Working out a nanobody interface on the helical, acidic face of TfoX

The target is the competence protein TfoX from an unclassified Treponema, possibly only one domain of it, and the binder is a nanobody. The site is awkward because it asks for two kinds of chemistry at once. Several glutamates crowd one side and call for positive charge, while small patches of valine, alanine and leucine call for greasy side chains of the right size. Between them, a short loop with a glycine leaves some backbone open to hydrogen bonding. A binder has to serve all of this without one contact spoiling another. Every structure and every effect on binding below was computed by a model that predicts the complex and judges its interface; nothing was measured.

Target sequence: MTSVRDLANIGSVVAAELESVGIETAEELRALGSVRAGIVLKANHFHVCASKLYGLEGAIRGVRWHDIPEDERRRLRRELEGFGGDSQG
Starting nanobody: QVQLVESGGGLVRTGGSLRLSCAASGSNSKFKHFKWYRQAPGLQREWIATINRKPGNLYASSVEGRFTGSRENEETVYLYLNNLEPEDTAVYYCEVNPEGGKRSYWGQGTQVTVSS

The predicted pose of the binder on its target:
Amino acid sequence: MTSVRDLANIGSVVAAELESVGIETAEELRALGSVRAGIVLKANHFHVCASKLYGLEGAIRGVRWHDIPEDERRRLRRELEGFGGDSQG
Amino acid sequence: QVQLVESGGGLVRTGGSLRLSCAASGSNSKFKHFKWYRQAPGLQREWIATINRKPGNLYASSVEGRFTGSRENEETVYLYLNNLEPEDTAVYYCEVNPEGGKRSYWGQGTQVTVSS
Repeated sequence: MTSVRDLANIGSVVAAELESVGIETAEELRALGSVRAGIVLKANHFHVCASKLYGLEGAIRGVRWHDIPEDERRRLRRELEGFGGDSQG
Repeated sequence: QVQLVESGGGLVRTGGSLRLSCAASGSNSKFKHFKWYRQAPGLQREWIATINRKPGNLYASSVEGRFTGSRENEETVYLYLNNLEPEDTAVYYCEVNPEGGKRSYWGQGTQVTVSS
């Protein structure tokens, strides 16, 4: 059982945000998915920019977020935007 | 100290439904989250749901749309299992952390068996 605080791509601020909404372990984050984790964070008034979304996905895959293919990063952005209407930074 | 009792498991056919319950008792501890896990024989325990009052319930993608949690009161939560498939066969466990989050308490589990 690995805490989200121990994941690469997840800094202390993002880890605290995840924990505050009940996402405490790597298993929970992986099983939930990066897009839904982002939706939950946005619903709790945390800002979720593209780089944060990619960091969540990179943490789930165990790779640096830069190594996620561009077409997949674009898909993630579209999915997150489809659930949220908020402006993003 | 906290004791958890899961119940409601049983044998059902594919497509069936069950309601699991988790009742916590103890020294009036407050529990922010109730978590549900399941474990099939020979496999690792899998997180499937977190029941919150706020921000709301979280579900693993494998059960999203089929399982629904609810919190009846400070000490009791339910997990409604719908459209069950043989792959859902497992022992289902409830977990809580009292406020402060350092120690987990687990029930002994309730068996769910889904026949094809």

Numbering simply runs along each chain, so it won't match the usual antibody schemes. In the starting model, CDR1 of the binder supplied His33, against target Gly22, and Lys35, salt-bridged to target Glu24 and Glu28. CDR2 supplied Pro55, against target Val21 and Asn44, and Leu58, against target Gly22 and Val40. The framework helped too: Trp47 lay on target Glu28 and Ala31, Ser61 hydrogen-bonded to the backbone of target Ala31, and Glu64 paired with target Arg36. Each variant below was built on the current lead, meaning the best design up to that point.

With lysine 35 to alanine, leucine 58 to aspartate and tyrosine 59 to aspartate introduced, the predicted affinity of the binder for the target fell sharply, and the starting design remained the current lead. Lys35 had been the partner of target Glu24 and Glu28, Leu58 had covered Gly22 and Val40, and Tyr59 had only grazed Leu32 and Arg36. The model found no reliable placement for the new side chains. A likely reason is charge: the variant lost a positive group and gained two negative ones facing an acidic surface.

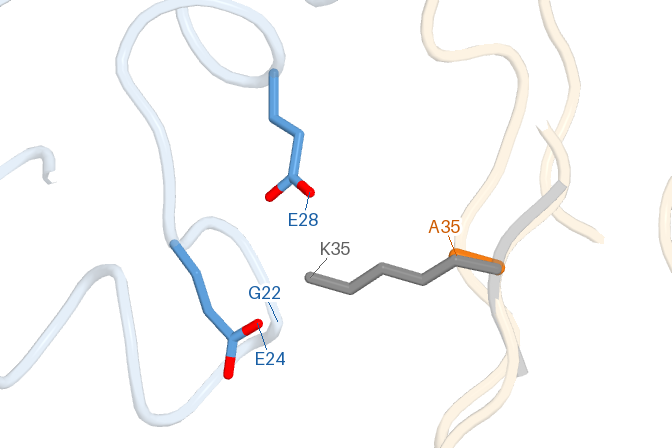
Lysine 35 to alanine in the binder, near target Gly22, Glu24 and Glu28; the old side chain is gray, the new one orange and the target's residues blue. Only one of the repeated predictions is pictured each time, with dashes for its possible hydrogen bonds; the description keeps to bonds found in a majority of the models.

It seems that histidine 33 to arginine, when placed in the starting design, is highly favorable to binding, as far as the model can tell. This CDR1 replacement became the current lead. His33 had only rested on target Gly22. Arg33 kept that contact, formed a salt bridge with target Glu24 and hydrogen-bonded to the backbone of Glu19 and Ser20, though Tyr37 of the binder lost its hydrogen bond to Glu28. The gain probably comes from a long, positively charged side chain meeting an acidic partner.

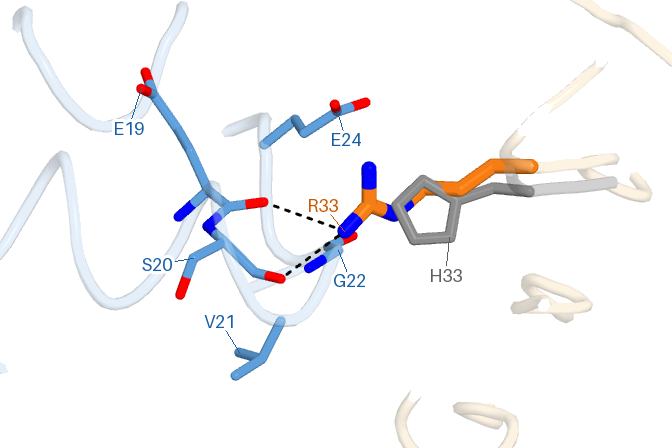
Histidine 33 to arginine in the binder, with target Glu19, Ser20, Val21, Gly22 and Glu24.

Model output for serine 29 to glycine plus proline 55 to leucine: essentially unaltered binding to the target, so neither replacement was carried forward. Residue 29, in CDR1, had no lasting contact with the target before or after. In CDR2, Leu55 stayed against target Val21 but lost Asn44, and the neighboring Asn52 lost its hydrogen bond to the backbone of Val21. The contacts alone would suggest a small loss, which the prediction doesn't show.

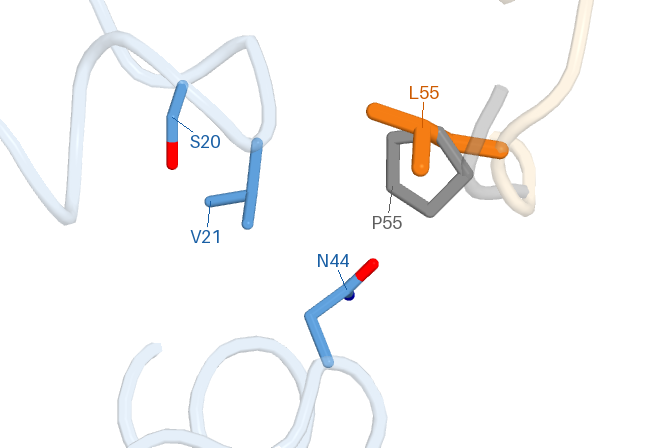
Proline 55 to leucine in the binder, with target Ser20, Val21 and Asn44.

With threonine 50 to valine and proline 55 to phenylalanine introduced, the affinity of the binder for the target was predicted to fall by a large margin, and the Arg33 design stayed the current lead. Residue 50, in CDR2, merely brushed target Gly22 either way. Phe55 kept Asn44 but gave up Val21. Elsewhere, Arg33 lost its bond to the backbone of Glu19 and Glu64 lost its salt bridge with Arg36, while Tyr37 regained Glu28 and Leu58 reached Ile23. Perhaps the bulky ring fits poorly here, but the two replacements can't be separated.

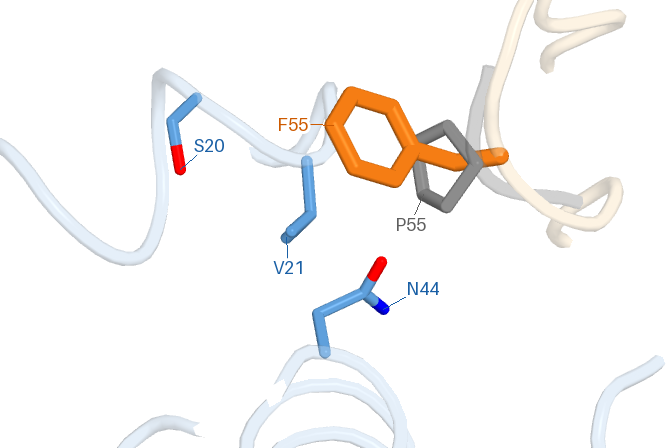
Proline 55 to phenylalanine in the binder, with target Ser20, Val21 and Asn44.

It seems that arginine 33 to lysine, asparagine 52 to tryptophan and proline 55 to leucine, when placed together in the current lead, are strongly unfavorable to binding in the model. None was kept. Lysine preserves the positive charge at 33, whereas tryptophan swaps a small polar side chain at 52, one that had bonded to the backbone of target Val21, for a large aromatic one. The predicted pose was too uncertain to read contacts from, so this says little about lysine itself.

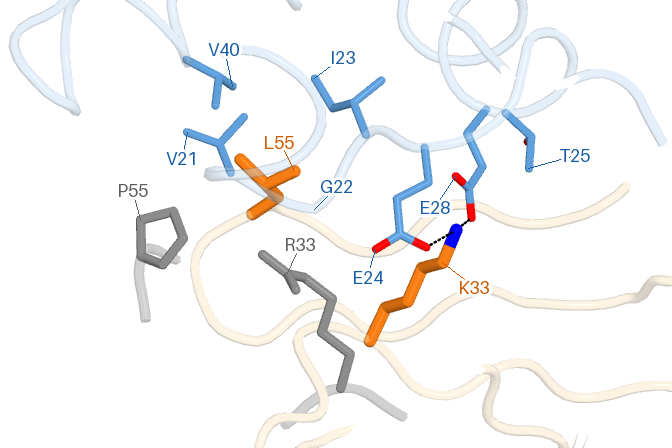
Arginine 33 to lysine and proline 55 to leucine in the binder, with target residues from Val21 to Glu28 and Val40.

Model output for serine 29 to glycine, asparagine 52 to glutamine and asparagine 97 to threonine: improved predicted binding to the target. All three were carried forward in a new current lead. Gln52 still hydrogen-bonded to the backbone of target Val21, as Asn52 had. Residue 29 and residue 97, the latter in CDR3, touched nothing steadily before or after. The contacts therefore don't explain the gain, and no single replacement can claim it.

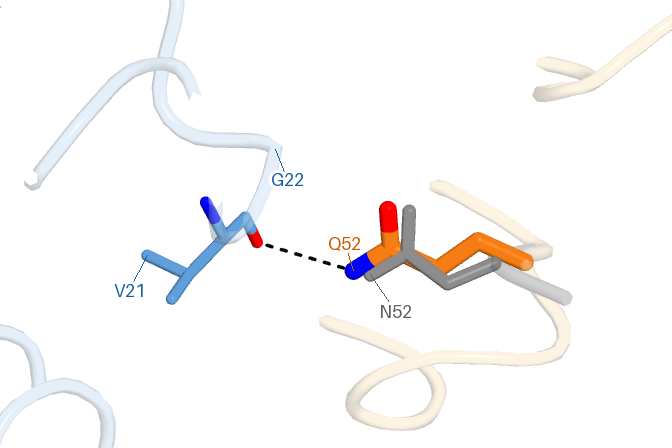
Asparagine 52 to glutamine in the binder, with target Val21 and Gly22.

With arginine 33 to asparagine, threonine 50 to lysine and leucine 58 to isoleucine introduced, the modelled affinity of the binder for the target fell steeply, and the current lead was unchanged. Asn33 lost every steady contact Arg33 had made. Lys50 picked up salt bridges with target Glu24 and Glu28 and a hydrogen bond to the backbone of Gly22, while Ile58 kept Val40 but left Gly22. It appears that positive charge added at 50 didn't make up for the other changes.

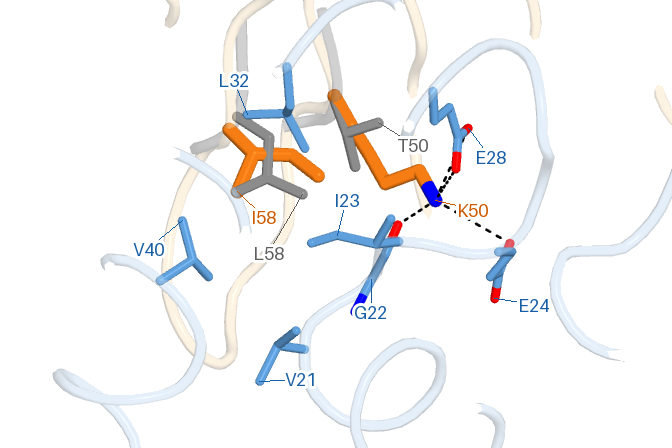
Threonine 50 to lysine and leucine 58 to isoleucine in the binder, with target Val21, Gly22, Ile23, Glu24, Glu28, Leu32 and Val40.

It seems that arginine 33 to phenylalanine with leucine 58 to isoleucine, when placed in the current lead, is very unfavorable to binding, again by prediction. Neither was kept. Phe33 lay against target Val21 and Gly22 but had no charge to offer Glu24, which may be much of the problem. Ile58 again kept only Val40. In CDR2, Gln52 lost its hydrogen bond and Pro55 lost both its neighbors, while Tyr37 gained a bond to Glu28.

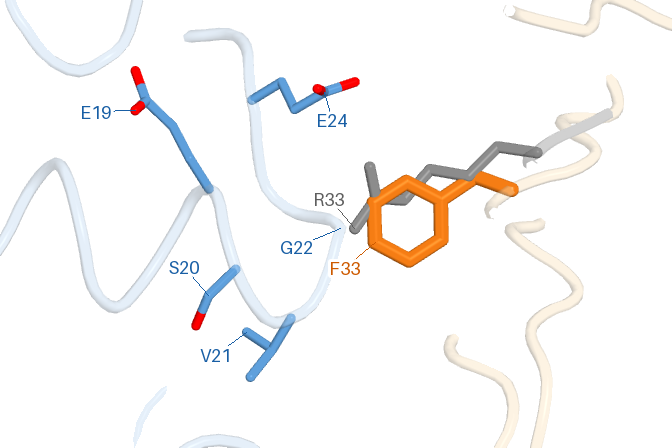
Arginine 33 to phenylalanine in the binder, with target Glu19, Ser20, Val21, Gly22 and Glu24.

Model output for proline 55 to arginine and leucine 58 to serine: severely impaired binding to the target, as predicted, with the current lead retained. Pro55 had sat on target Val21 and Asn44, and Leu58 on Gly22 and Val40. The new side chains had no trustworthy placement. Both replacements put polar groups where nonpolar ones had met a partly greasy surface, a plausible cause of the loss.

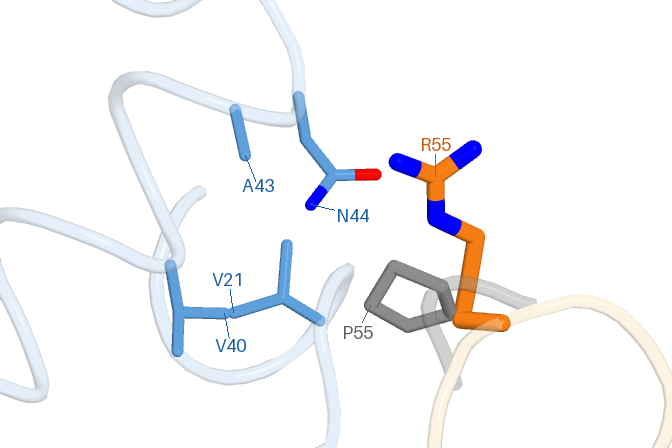
Proline 55 to arginine in the binder, near target Val21, Val40, Ala43 and Asn44.

With proline 55 to alanine and tyrosine 59 to phenylalanine introduced, the predicted affinity of the binder for the target rose, and both replacements went into a new current lead. Ala55 stayed on target Val21, and its backbone now hydrogen-bonded to Asn44. Residue 59, at the end of CDR2, just skimmed Leu32 in either form, while Trp47 of the binder newly reached Leu32. A smaller side chain at 55 may allow a closer fit, but the pair was never split.

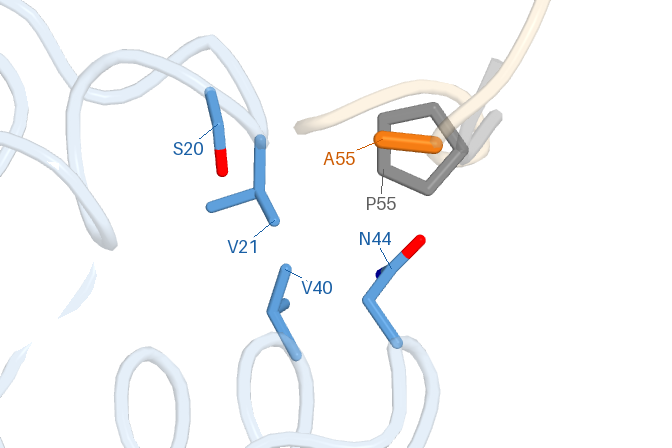
Proline 55 to alanine in the binder, with target Ser20, Val21, Val40 and Asn44.

It seems that arginine 33 to phenylalanine, alanine 55 to leucine and phenylalanine 59 to tyrosine, when placed in the current lead, are heavily unfavorable to binding in the model's view. All three were dropped. Phe33 touched target Gly22 and Glu24 without the salt bridge or the backbone hydrogen bonds. Leu55 kept Val21 but not the bond to Asn44, and Tyr59 behaved like Phe59. The missing charge at 33 is the likeliest weakness.

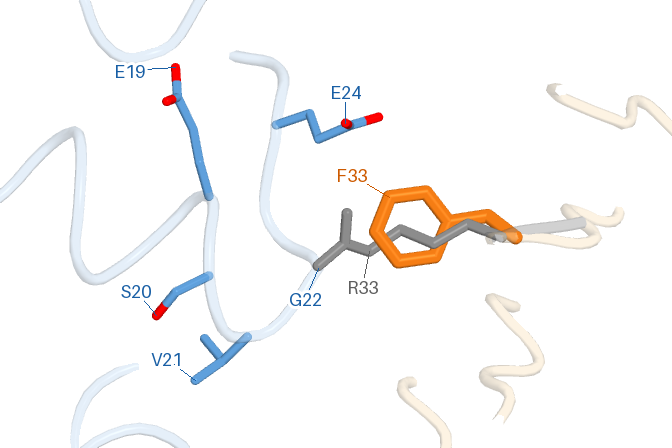
Arginine 33 to phenylalanine in the binder, now alongside changes at 55 and 59, with target Glu19, Ser20, Val21, Gly22 and Glu24.

Model output for lysine 35 to arginine with leucine 58 to phenylalanine: impaired predicted binding to the target, so the current lead stood. On contacts alone this looked promising. Arg35 held both salt bridges and added a hydrogen bond to the backbone of target Gly22, and Phe58 spread over Gly22, Ile23, Leu32 and Val40. Tyr37 did lose Met1, but the contacts don't really account for the result.

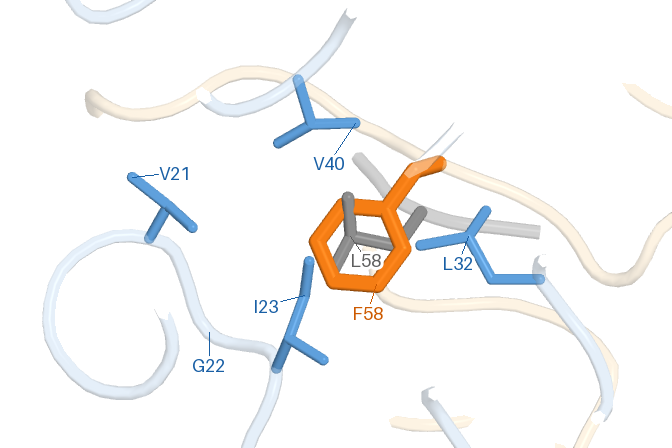
Leucine 58 to phenylalanine in the binder, with target Val21, Gly22, Ile23, Leu32 and Val40.

With arginine 33 to glutamate, alanine 55 to glycine and leucine 58 to tyrosine introduced, the affinity of the binder for the target was predicted to drop greatly, and nothing was carried forward. The pose wasn't dependable enough to give contacts. Reversing the charge at 33, beside target Glu24, is a reasonable suspect, although three replacements changed together.

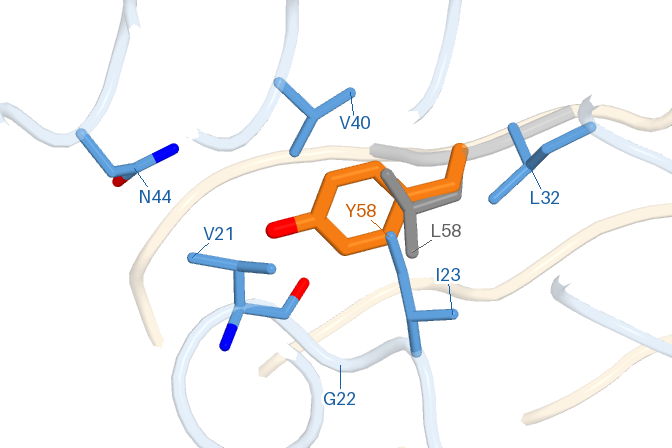
Leucine 58 to tyrosine in the binder, near target Val21, Gly22, Ile23, Leu32, Val40 and Asn44.

It seems that arginine 33 to tyrosine plus alanine 55 to leucine, when placed in the current lead, is markedly unfavorable to binding, according to the model. The lead kept Arg33 and Ala55. Tyr33 could hydrogen-bond to target Glu24 and rest on Gly22, but it lost the backbone bonds to Glu19 and Ser20. Leu55 kept Val21 and lost Asn44. A neutral tyrosine probably can't replace a full salt bridge.

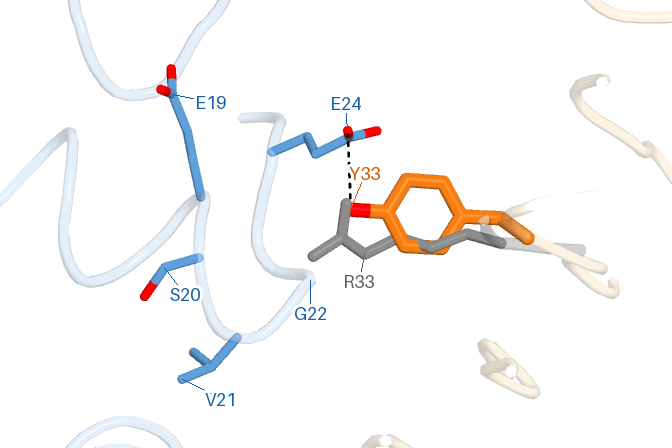
Arginine 33 to tyrosine in the binder, alongside a change at 55, with target Glu19, Ser20, Val21, Gly22 and Glu24.

Model output for arginine 33 to glutamate alone: drastically impaired binding to the target, by prediction, and the current lead held. This is the clean test of charge at the position. Glu33 sat close to target Glu24, like charge against like, and all of Arg33's contacts were gone. Tyr37 also lost Met1. Repulsion between the two glutamates is the natural inference.

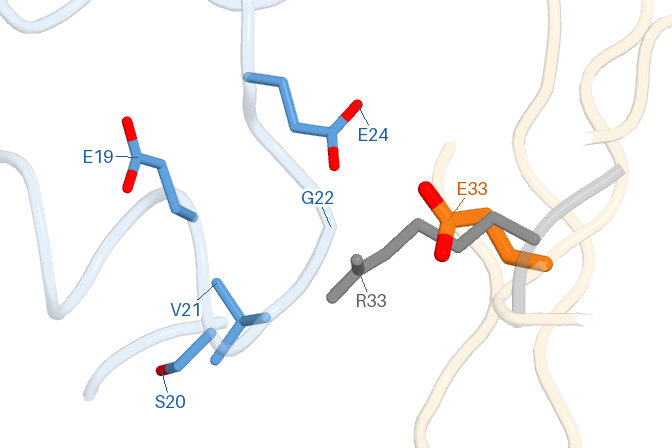
Arginine 33 to glutamate in the binder, with target Glu19, Ser20, Val21, Gly22 and Glu24.

With arginine 33 to histidine, glutamine 52 to valine and leucine 58 to valine introduced, the computed affinity of the binder for the target fell a long way, leaving the current lead in place. His33 kept Gly22 and the backbone of Glu19 but not the salt bridge. Val52, unable to hydrogen-bond through its side chain, hardly met Val21. Val58 touched Leu32 and Val40 but not Gly22. The whole pose shifted, and Trp47 and Ala55 lost contacts, so the blame can't be divided.

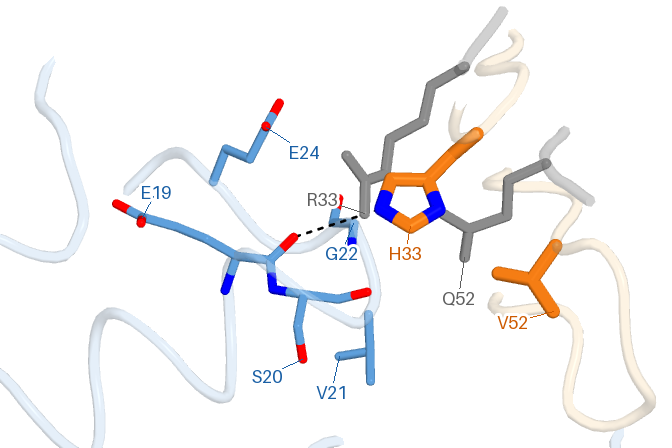
Arginine 33 to histidine and glutamine 52 to valine in the binder, with target Glu19, Ser20, Val21, Gly22 and Glu24.

It seems that arginine 33 to tyrosine, when placed by itself in the current lead, is unfavorable to binding in the prediction, and it wasn't kept. Tyr33 touched target Gly22 and Glu24 and bonded to the backbone of Glu19, but the salt bridge was missing, as was Ala55's backbone bond to Asn44. The loss was clear, yet smaller than when leucine at 55 came along with it.

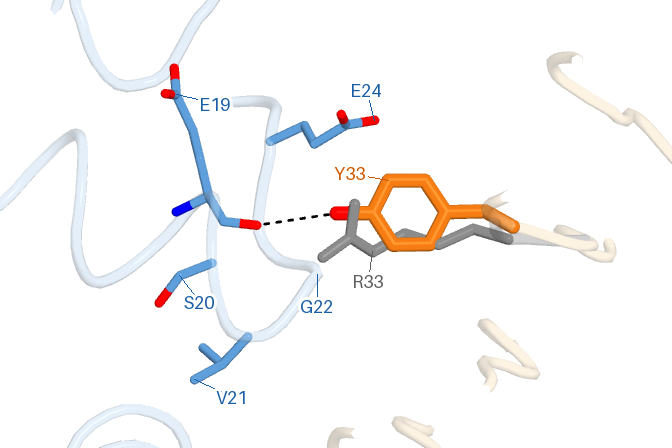
Arginine 33 to tyrosine as a lone change in the binder, with target Glu19, Ser20, Val21, Gly22 and Glu24.

Model output for lysine 35 to arginine, leucine 58 to phenylalanine and phenylalanine 59 to isoleucine: badly impaired binding to the target, as modelled, with no change of lead. Arg35 and Phe58 made the same contacts as when they were tried as a pair, and Ile59 only skirted Leu32. The pair alone had cost less, so isoleucine at 59 seems to add harm in that setting. Arg33 also lost its backbone hydrogen bonds, though why is unclear.

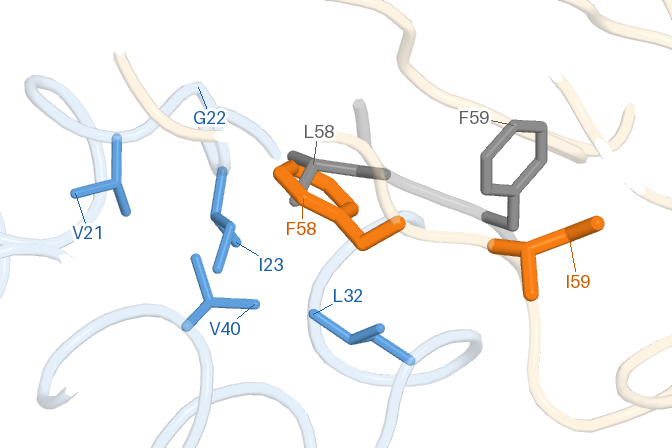
Leucine 58 to phenylalanine and phenylalanine 59 to isoleucine in the binder, with target Val21, Gly22, Ile23, Leu32 and Val40.

With arginine 33 to asparagine introduced on its own, the predicted affinity of the binder for the target fell, and the current lead was kept. Asn33 had no steady contact with the target, and Ala55 lost both Val21 and Asn44, while Leu58 gained Ile23. Asparagine is polar but short and uncharged, which probably leaves target Glu24 unanswered.

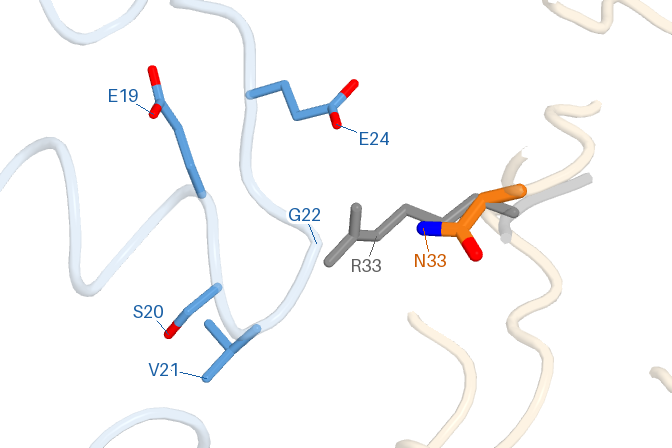
Arginine 33 to asparagine in the binder, with target Glu19, Ser20, Val21, Gly22 and Glu24.

That was the last variant, so the best design overall is the lead that gained alanine 55 and phenylalanine 59. It differs from the start by histidine 33 to arginine, serine 29 to glycine, asparagine 52 to glutamine, asparagine 97 to threonine, proline 55 to alanine and tyrosine 59 to phenylalanine. It is predicted to bind far better than the starting nanobody, with a confident modelled interface.

Final nanobody: QVQLVESGGGLVRTGGSLRLSCAASGSNGKFKRFKWYRQAPGLQREWIATIQRKAGNLFASSVEGRFTGSRENEETVYLYLNNLEPEDTAVYYCEVTPEGGKRSYWGQGTQVTVSS

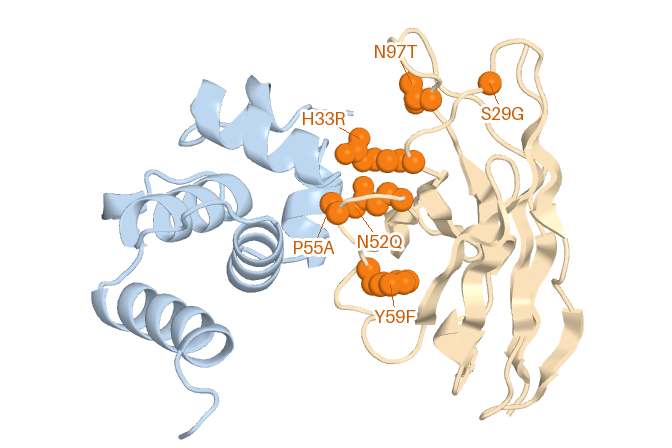
The whole final complex, target pale blue and binder pale orange, with the side chains that differ from the start as orange spheres.

So what does this target want from a binder? Above all, the predictions favor arginine at 33, where it can answer target Glu24 and reach the backbone of Glu19 and Ser20. Tyrosine, asparagine and glutamate each lost ground there as lone replacements, glutamate most heavily. Phenylalanine and histidine failed only in company, and lysine was never tested fairly.

At 35, the predictions favor keeping the lysine that pairs with Glu24 and Glu28. Arginine kept those salt bridges but appeared only in losing combinations. At 52, a side chain that can hydrogen-bond to the backbone of Val21 looks sensible: glutamine was part of a gain, while tryptophan and valine were part of large losses. At 55, small looks best. Alanine came in with a gain, leucine was neutral once and later sat in losing sets, and phenylalanine, arginine and glycine all appeared in large losses. At 58, leucine outlasted every alternative, polar, aromatic or branched, though none was tried alone. At 59, phenylalanine is the safer choice and isoleucine looks harmful.

Around these, the framework contacts of Trp47, Ser61 and Glu64 are worth preserving. What to avoid is negative charge facing the glutamates, and bulk added for the sake of more contacts, since several variants gained contacts and were still predicted to bind worse.